Researcher: Our target is a RelE family toxin from a type II toxin-antitoxin system of Hyphomicrobiales, and the binder is a nanobody.

Target: MIEHLRTLADGCERPGTFLLVRLIAICYISPMKEIAFSKDALRVLRRMPRNVAELIRSKIDQYARDPDSLANNVTAIKSEPGYARLRVNDWRIVFSDDGVVIAIVRIAPRGSAYD

Starting binder: QVQLVESGGGSVQAGGSLRLSCAASGSLDDLFMMGWFRQAPGKEREGVAALIDFLGLTYYANSVKGRFTVSLDNAKNTVYLQMNSLKPEDTALYYCAAMDIDNVDGVGAEDFGYWGQGTQVTVSA

Where do they meet?

Modeller: On target helices bearing Leu42, Leu45 and the basic Lys39, Arg43, Arg46, Arg50 and Arg57, and on loops around Leu5 and Ile26. All structures and changes in binding here are computed, not measured. Numbering runs sequentially along each chain, without an antibody scheme. Each step starts from the incumbent, the best design so far.

Researcher: Binder Leu28 hydrogen-bonds through backbone to target Arg46, Phe32 touches target Ile26 and Leu42, and Leu55 meets target Leu45 and Arg57. Do L28E, F32L and L55V make a weaker binder?

Modeller: Yes, it is predicted to be weaker. No reliable arrangement of the complex emerges, so contacts cannot explain why.

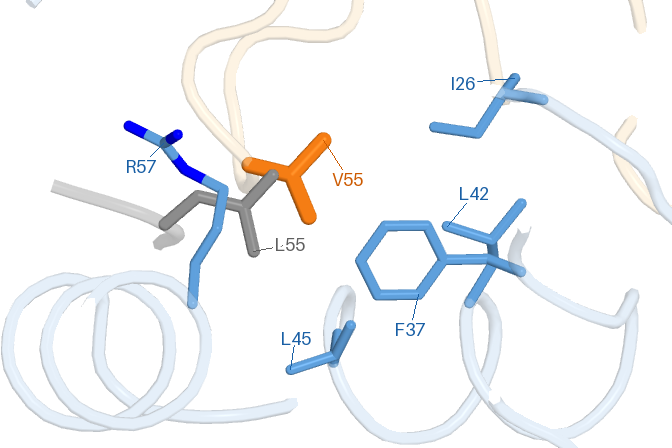
L55V near target Leu45 and Arg57, with the old side chain gray, the new orange and target residues blue. These views use one predicted model apiece and draw its polar contacts as dashes; the text goes by what most predictions agree on, which may be fewer bonds.

Researcher: Binder Phe54 rests against target Leu42, Leu45 and Arg46, and Tyr59 against target Ile2, His4 and Leu5. Would F54W and Y59M, with F32M, tighten or loosen the grip?

Modeller: Loosen it, by prediction. The binder shifts: Trp54 loses target Leu42, Met32 loses target Ile26, and Met59 moves onto it. The replacements remain hydrophobic, so shape may be the problem.

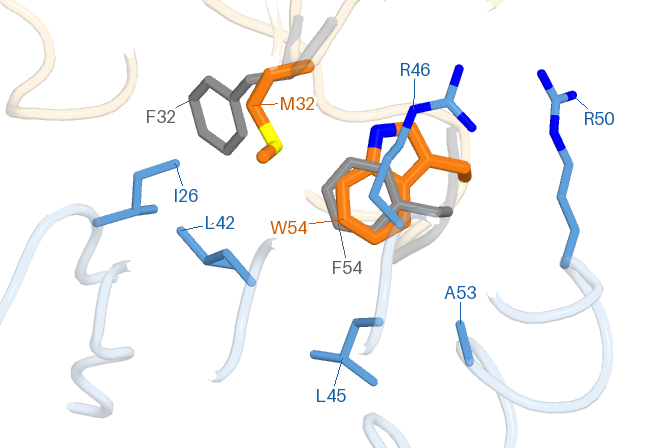
F54W and F32M among target Ile26, Leu42, Leu45 and Arg46.

Researcher: Binder Asp102 has a backbone hydrogen bond to target Lys39 and a salt bridge to Arg43; Ala109 has no stable partner. Can D102E with A109E out-bind the incumbent?

Modeller: No, a tie is predicted, and the incumbent stays. Despite a shift, Glu102 keeps both interactions, suggesting either acid can reach.

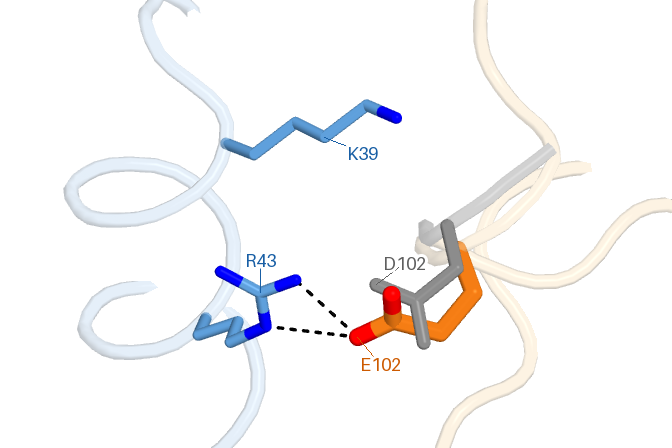
D102E beside target Lys39 and Arg43.

Researcher: Binder Phe54 and Leu55, in CDR2, both cover target Leu45. What's the likely effect of F54L and L55G?

Modeller: Likely a large loss in binding, with no dependable placement. Shrinking both side chains may uncover the hydrophobic patch, and glycine may slacken the loop.

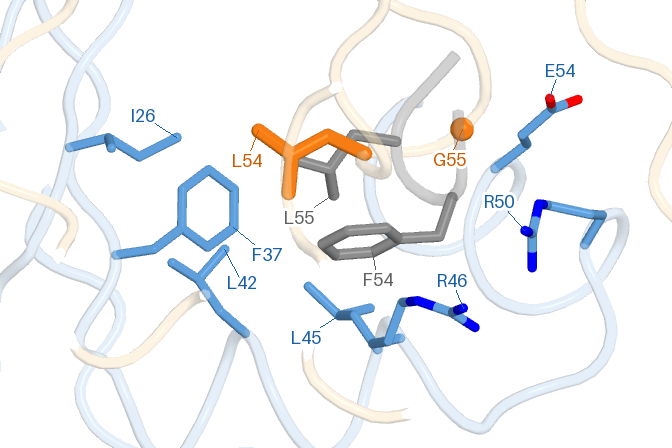
F54L and L55G laid onto the earlier pose, near target Leu42 and Leu45.

Researcher: Binder Asp100 has no lasting contact, while Phe32 meets target Ile26 and Leu42, and Asp102 target Lys39 and Arg43. Do F32L, D100S and D102E weaken binding?

Modeller: They are predicted to strengthen it, in fact, and this becomes the incumbent. Leu32 and Glu102 keep those partners. As the binder shifts, its Asp30 trades target Arg47 for Arg43, and its Tyr59 reaches target Leu8. Reseating may help, but no single substitution can take the credit.

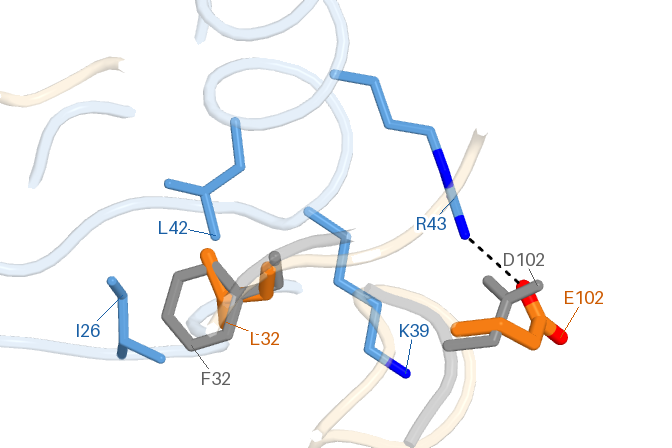
F32L and D102E with target Ile26, Lys39, Leu42 and Arg43.

Researcher: In CDR3, Val104 touches target Ala25 and bonds through backbone to Lys39; binder Phe112 has no steady partner. Would V104A and F112Y tighten or loosen the grip?

Modeller: Tighten it, in the model, so both carry forward. Ala104 keeps the bond and now lies against target Ile24, perhaps fitting more easily. Tyr112 makes no stable contact, though it could contribute indirectly.

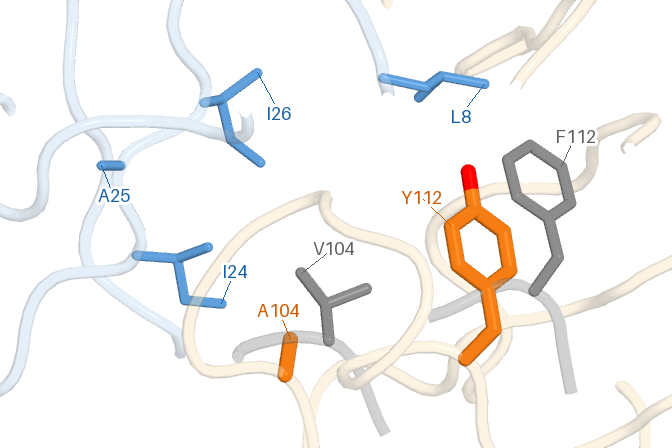
V104A and F112Y, shown with target Ile24, Ala25 and Ile26.

Researcher: Binder Leu31 bonds through backbone to target Arg46. Can L31I, with the reversions L32F by target Ile26 and E102D by target Arg43, out-bind the incumbent?

Modeller: No, it is predicted to fall short. All three positions keep their contacts, but binder Asp30 loses target Arg43 and binder Phe54 loses target Leu42. The cost may lie in disturbing neighbours.

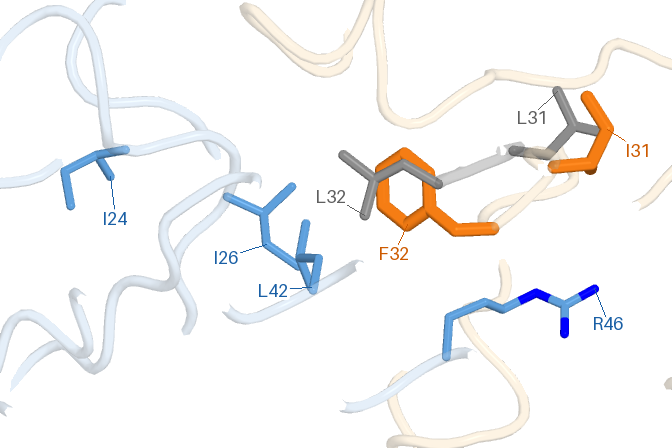
L32F and L31I near target Ile26, Leu42 and Arg46.

Researcher: Binder Asp30 pairs with target Arg43, Ala50 grazes target Leu5, and Phe54 covers the helical leucines. What should D30L, A50V and F54L do?

Modeller: Likely cause a large loss in binding. Leu54 retains its partners and Val50 meets target Ile2 and Leu5, but Leu30 cannot form a salt bridge. Losing the charge and the aromatic ring may outweigh the added packing.

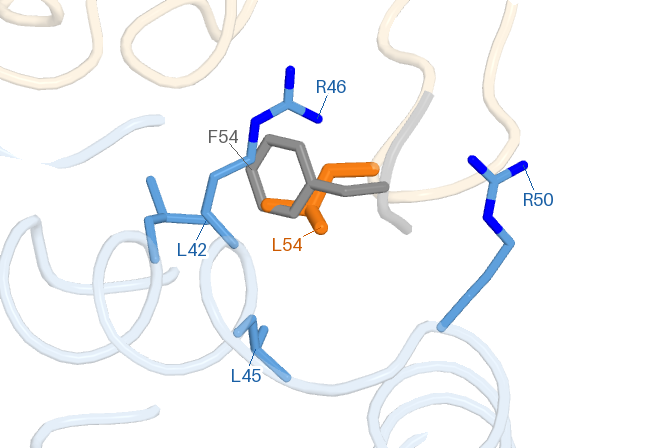
F54L against target Leu42, Leu45 and Arg46.

Researcher: Binder Gly56 skims target Glu54 and Arg57, while Glu102 holds target Lys39 and Arg43. Do G56R and E102V make a weaker binder?

Modeller: Yes, far weaker by prediction. Arg56 gains a salt bridge to target Glu54, but Val102 disengages and binder Asp30 also releases target Arg43. One new charge pair apparently cannot replace those lost.

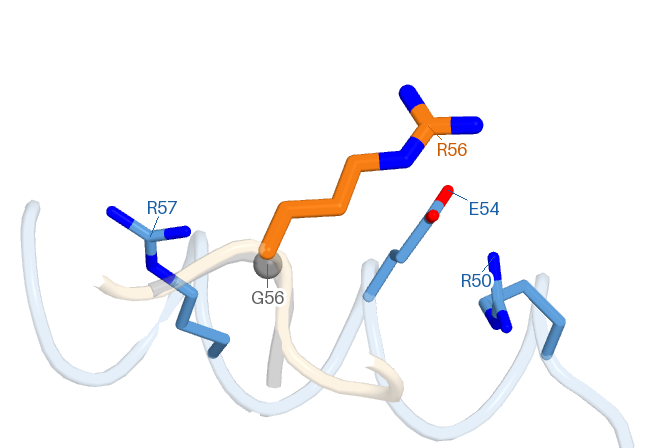
G56R near target Arg50, Glu54 and Arg57.

Researcher: Binder Asp105 and Tyr112 lack steady contacts, unlike Phe54 on the helical patch. Would F54W, D105Y and Y112I tighten or loosen the hold?

Modeller: Loosen it greatly, as modelled. Trp54 keeps the patch and Tyr105 bonds to the backbone of target Phe37. However, the binder moves, its Ile52 leaving target Ile26 and its Tyr59 leaving target Leu5, which may explain the loss.

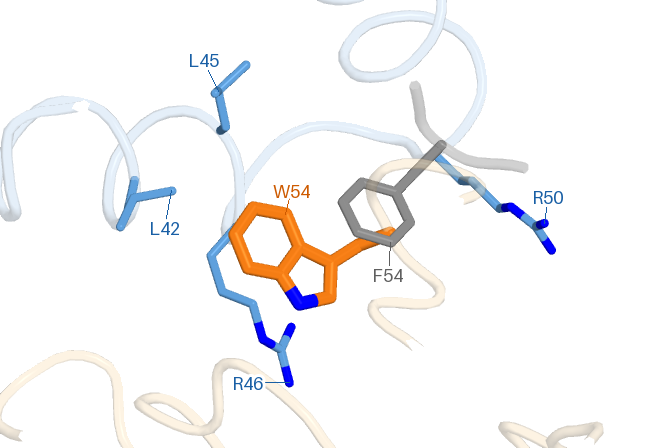
F54W beside target Leu42, Leu45 and Arg46.

Researcher: Binder Leu31 and Phe54 both engage target Arg46; Gly108 has no regular partner. Can L31A, F54K and G108T out-bind the incumbent?

Modeller: No, the prediction falls far short. Ala31 only brushes that arginine, and Lys54 leaves the leucines to bond with the backbone of target Arg46 and Met48. A positive charge probably suits this arginine-rimmed hydrophobic patch poorly.

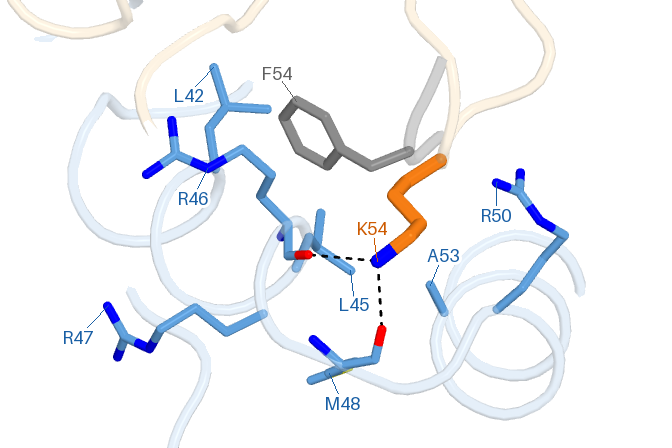
F54K with target Leu42, Leu45, Arg46 and Met48.

Researcher: Binder Ile101 nestles against target Lys39, Leu42 and Arg43. What's the likely effect of I101R, with G108R at the unengaged glycine?

Modeller: Likely a large drop in binding. Arg101 sits close to target Arg43 and Arg47, Arg108 finds no stable partner, and binder Asp30 loses its salt bridge. Repulsion between like charges is a plausible cause.

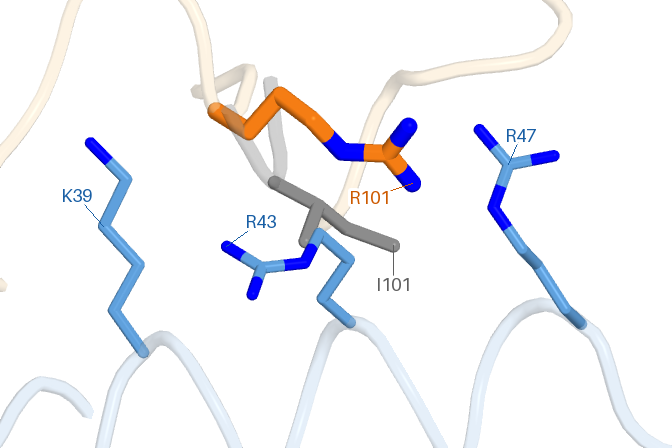
I101R near target Lys39, Arg43 and Arg47, with the old binder laid onto the new pose.

Researcher: Binder Leu55 touches target Leu45 and bonds to Arg57, which binder Gly56 grazes. Do L55P and G56V, with E102D opposite target Arg43, weaken binding?

Modeller: Yes, the predicted weakening is large, despite new salt bridges elsewhere. Asp102 keeps its partners and Val56 stays peripheral. Pro55 leans on target Arg57 but loses the hydrogen bond and the leucine contact, perhaps because proline constrains the turn.

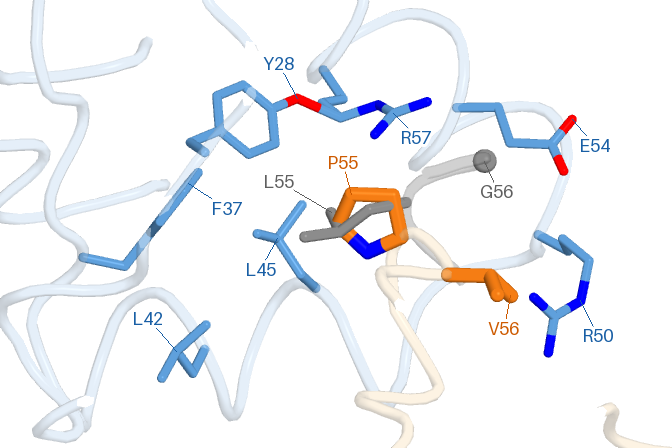
L55P and G56V near target Leu45, Glu54 and Arg57.

Researcher: Binder Leu28 bonds to target Arg46, Tyr59 now lies along target Leu5, Arg6 and Thr7, and Ile101 adjoins target Arg43. Would L28V, Y59F and I101R tighten or loosen the grip?

Modeller: Loosen it sharply, by prediction. The placement is too uncertain to read contacts, though Arg101 may again be repelled.

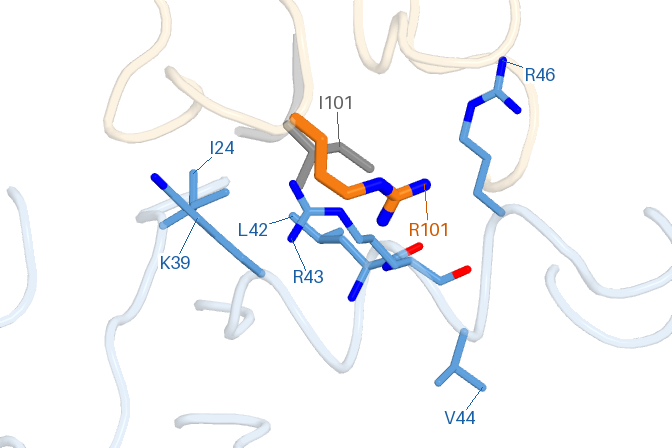
I101R laid onto the earlier pose, near target Lys39, Leu42 and Arg43.

Researcher: Binder Leu32 contacts target Ile26 and Leu42; Tyr112 remains unpartnered. Can L32V with Y112F beat the incumbent?

Modeller: No, its computed binding falls short. Val32 only skims target Ile24 and Leu42, while binder Asp30 and Ala104 lose their polar links. Valine may be too short, although the reversion at 112 could matter too.

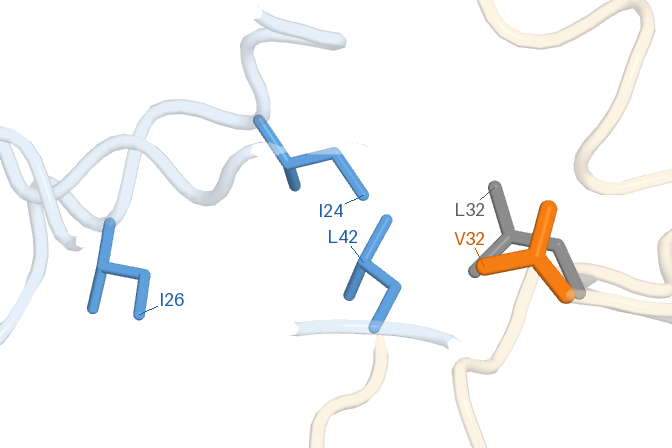
L32V beside target Ile24, Ile26 and Leu42.

Researcher: Binder Leu28 and Leu31 both make backbone bonds to target Arg46, and Gly108 is unengaged. What would you expect from L28D, L31Q and G108L?

Modeller: Likely a large loss in binding. Both bonds disappear, though Gln31 still touches the arginine and Leu108 grazes target Ile2. The original leucines may shape CDR1 so that its backbone can bond.

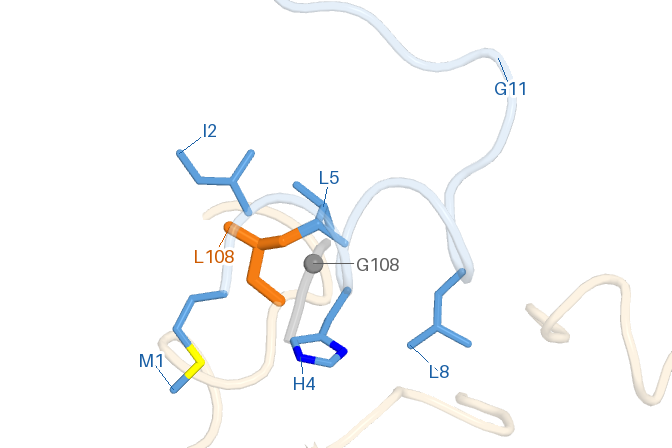
G108L near target Ile2, His4 and Leu5.

Researcher: Binder Leu55 covers target Leu45, Leu57 lies against target Tyr28 and Arg57, and Gly108 has no partner. Do L55E, L57N and G108I make a weaker binder?

Modeller: Yes, much weaker in the prediction, with no trustworthy complex to inspect. Making both leucines polar plausibly removes useful hydrophobic packing.

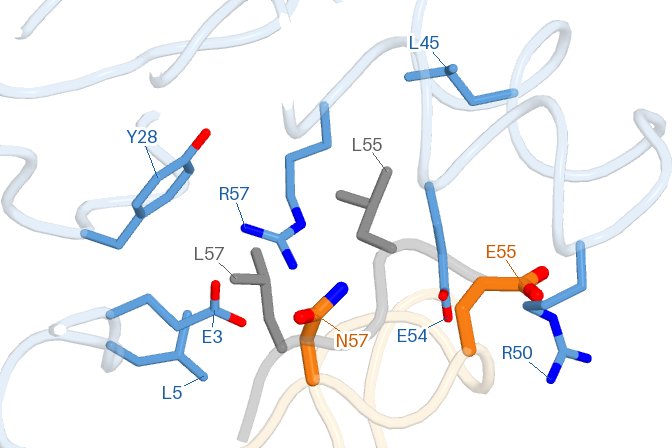
L55E and L57N laid onto the earlier pose, near target Tyr28, Leu45 and Arg57.

Researcher: Binder Met33 and Tyr59 both touch target Leu5. Would M33L and Y59F tighten or loosen the grip?

Modeller: Neither, likely, so the incumbent stays. Both keep that contact, and Phe59 exchanges target Arg6 and Thr7 for Ile2, His4 and Tyr28. Gains and losses seem to balance.

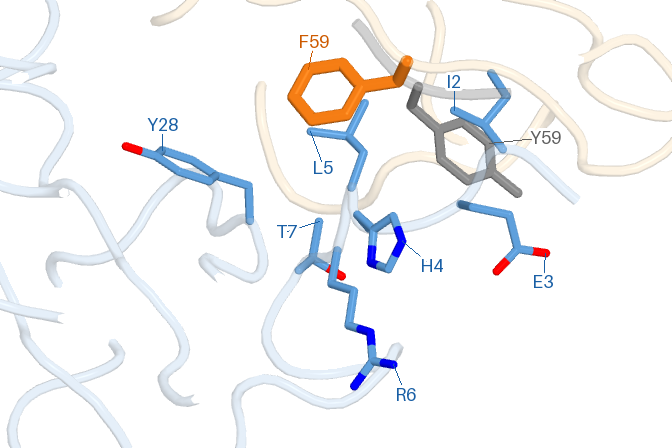
Y59F among target Ile2, His4, Leu5 and Tyr28.

Researcher: Which design is best overall?

Modeller: The one carrying F32L, D100S, D102E, V104A and F112Y. It is predicted to bind far better than the start, with moderate confidence in its interface.

Final binder: QVQLVESGGGSVQAGGSLRLSCAASGSLDDLLMMGWFRQAPGKEREGVAALIDFLGLTYYANSVKGRFTVSLDNAKNTVYLQMNSLKPEDTALYYCAAMSIENADGVGAEDYGYWGQGTQVTVSA

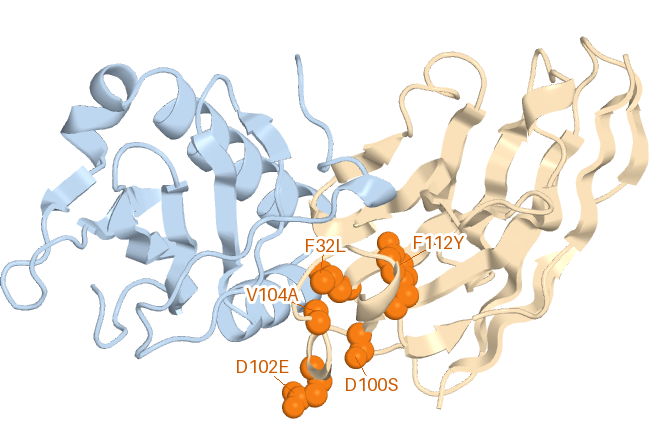
The whole final complex, with the target pale blue, the binder pale orange and side chains that differ from the start as orange spheres.

Researcher: What does this target want from a binder?

Modeller: The predictions favor hydrophobic packing flanked by acids, though the substitutions came in groups, so individual preferences are inferred. Binder Leu32, Phe54, Leu55 and Ile101 cover the target's Ile26, Leu42 and Leu45 patch, and binder Leu57 extends that cover to target Tyr28. Binder Asp30 and Glu102 pair with target Arg43, and binder Asp53 with target Arg50.

They also favor leucines at binder positions 28 and 31, where backbone bonds hold target Arg46, and a small residue at 104 together with Tyr112. Near target Leu5 there is latitude: binder Met33 with Tyr59 and Leu33 with Phe59 fare alike.

They disfavor positive charge at binder positions 54 and 101, resizing Phe54, shortening Leu32, replacing Leu55 with something smaller, rigid or charged, and removing the acids that face target Arg43.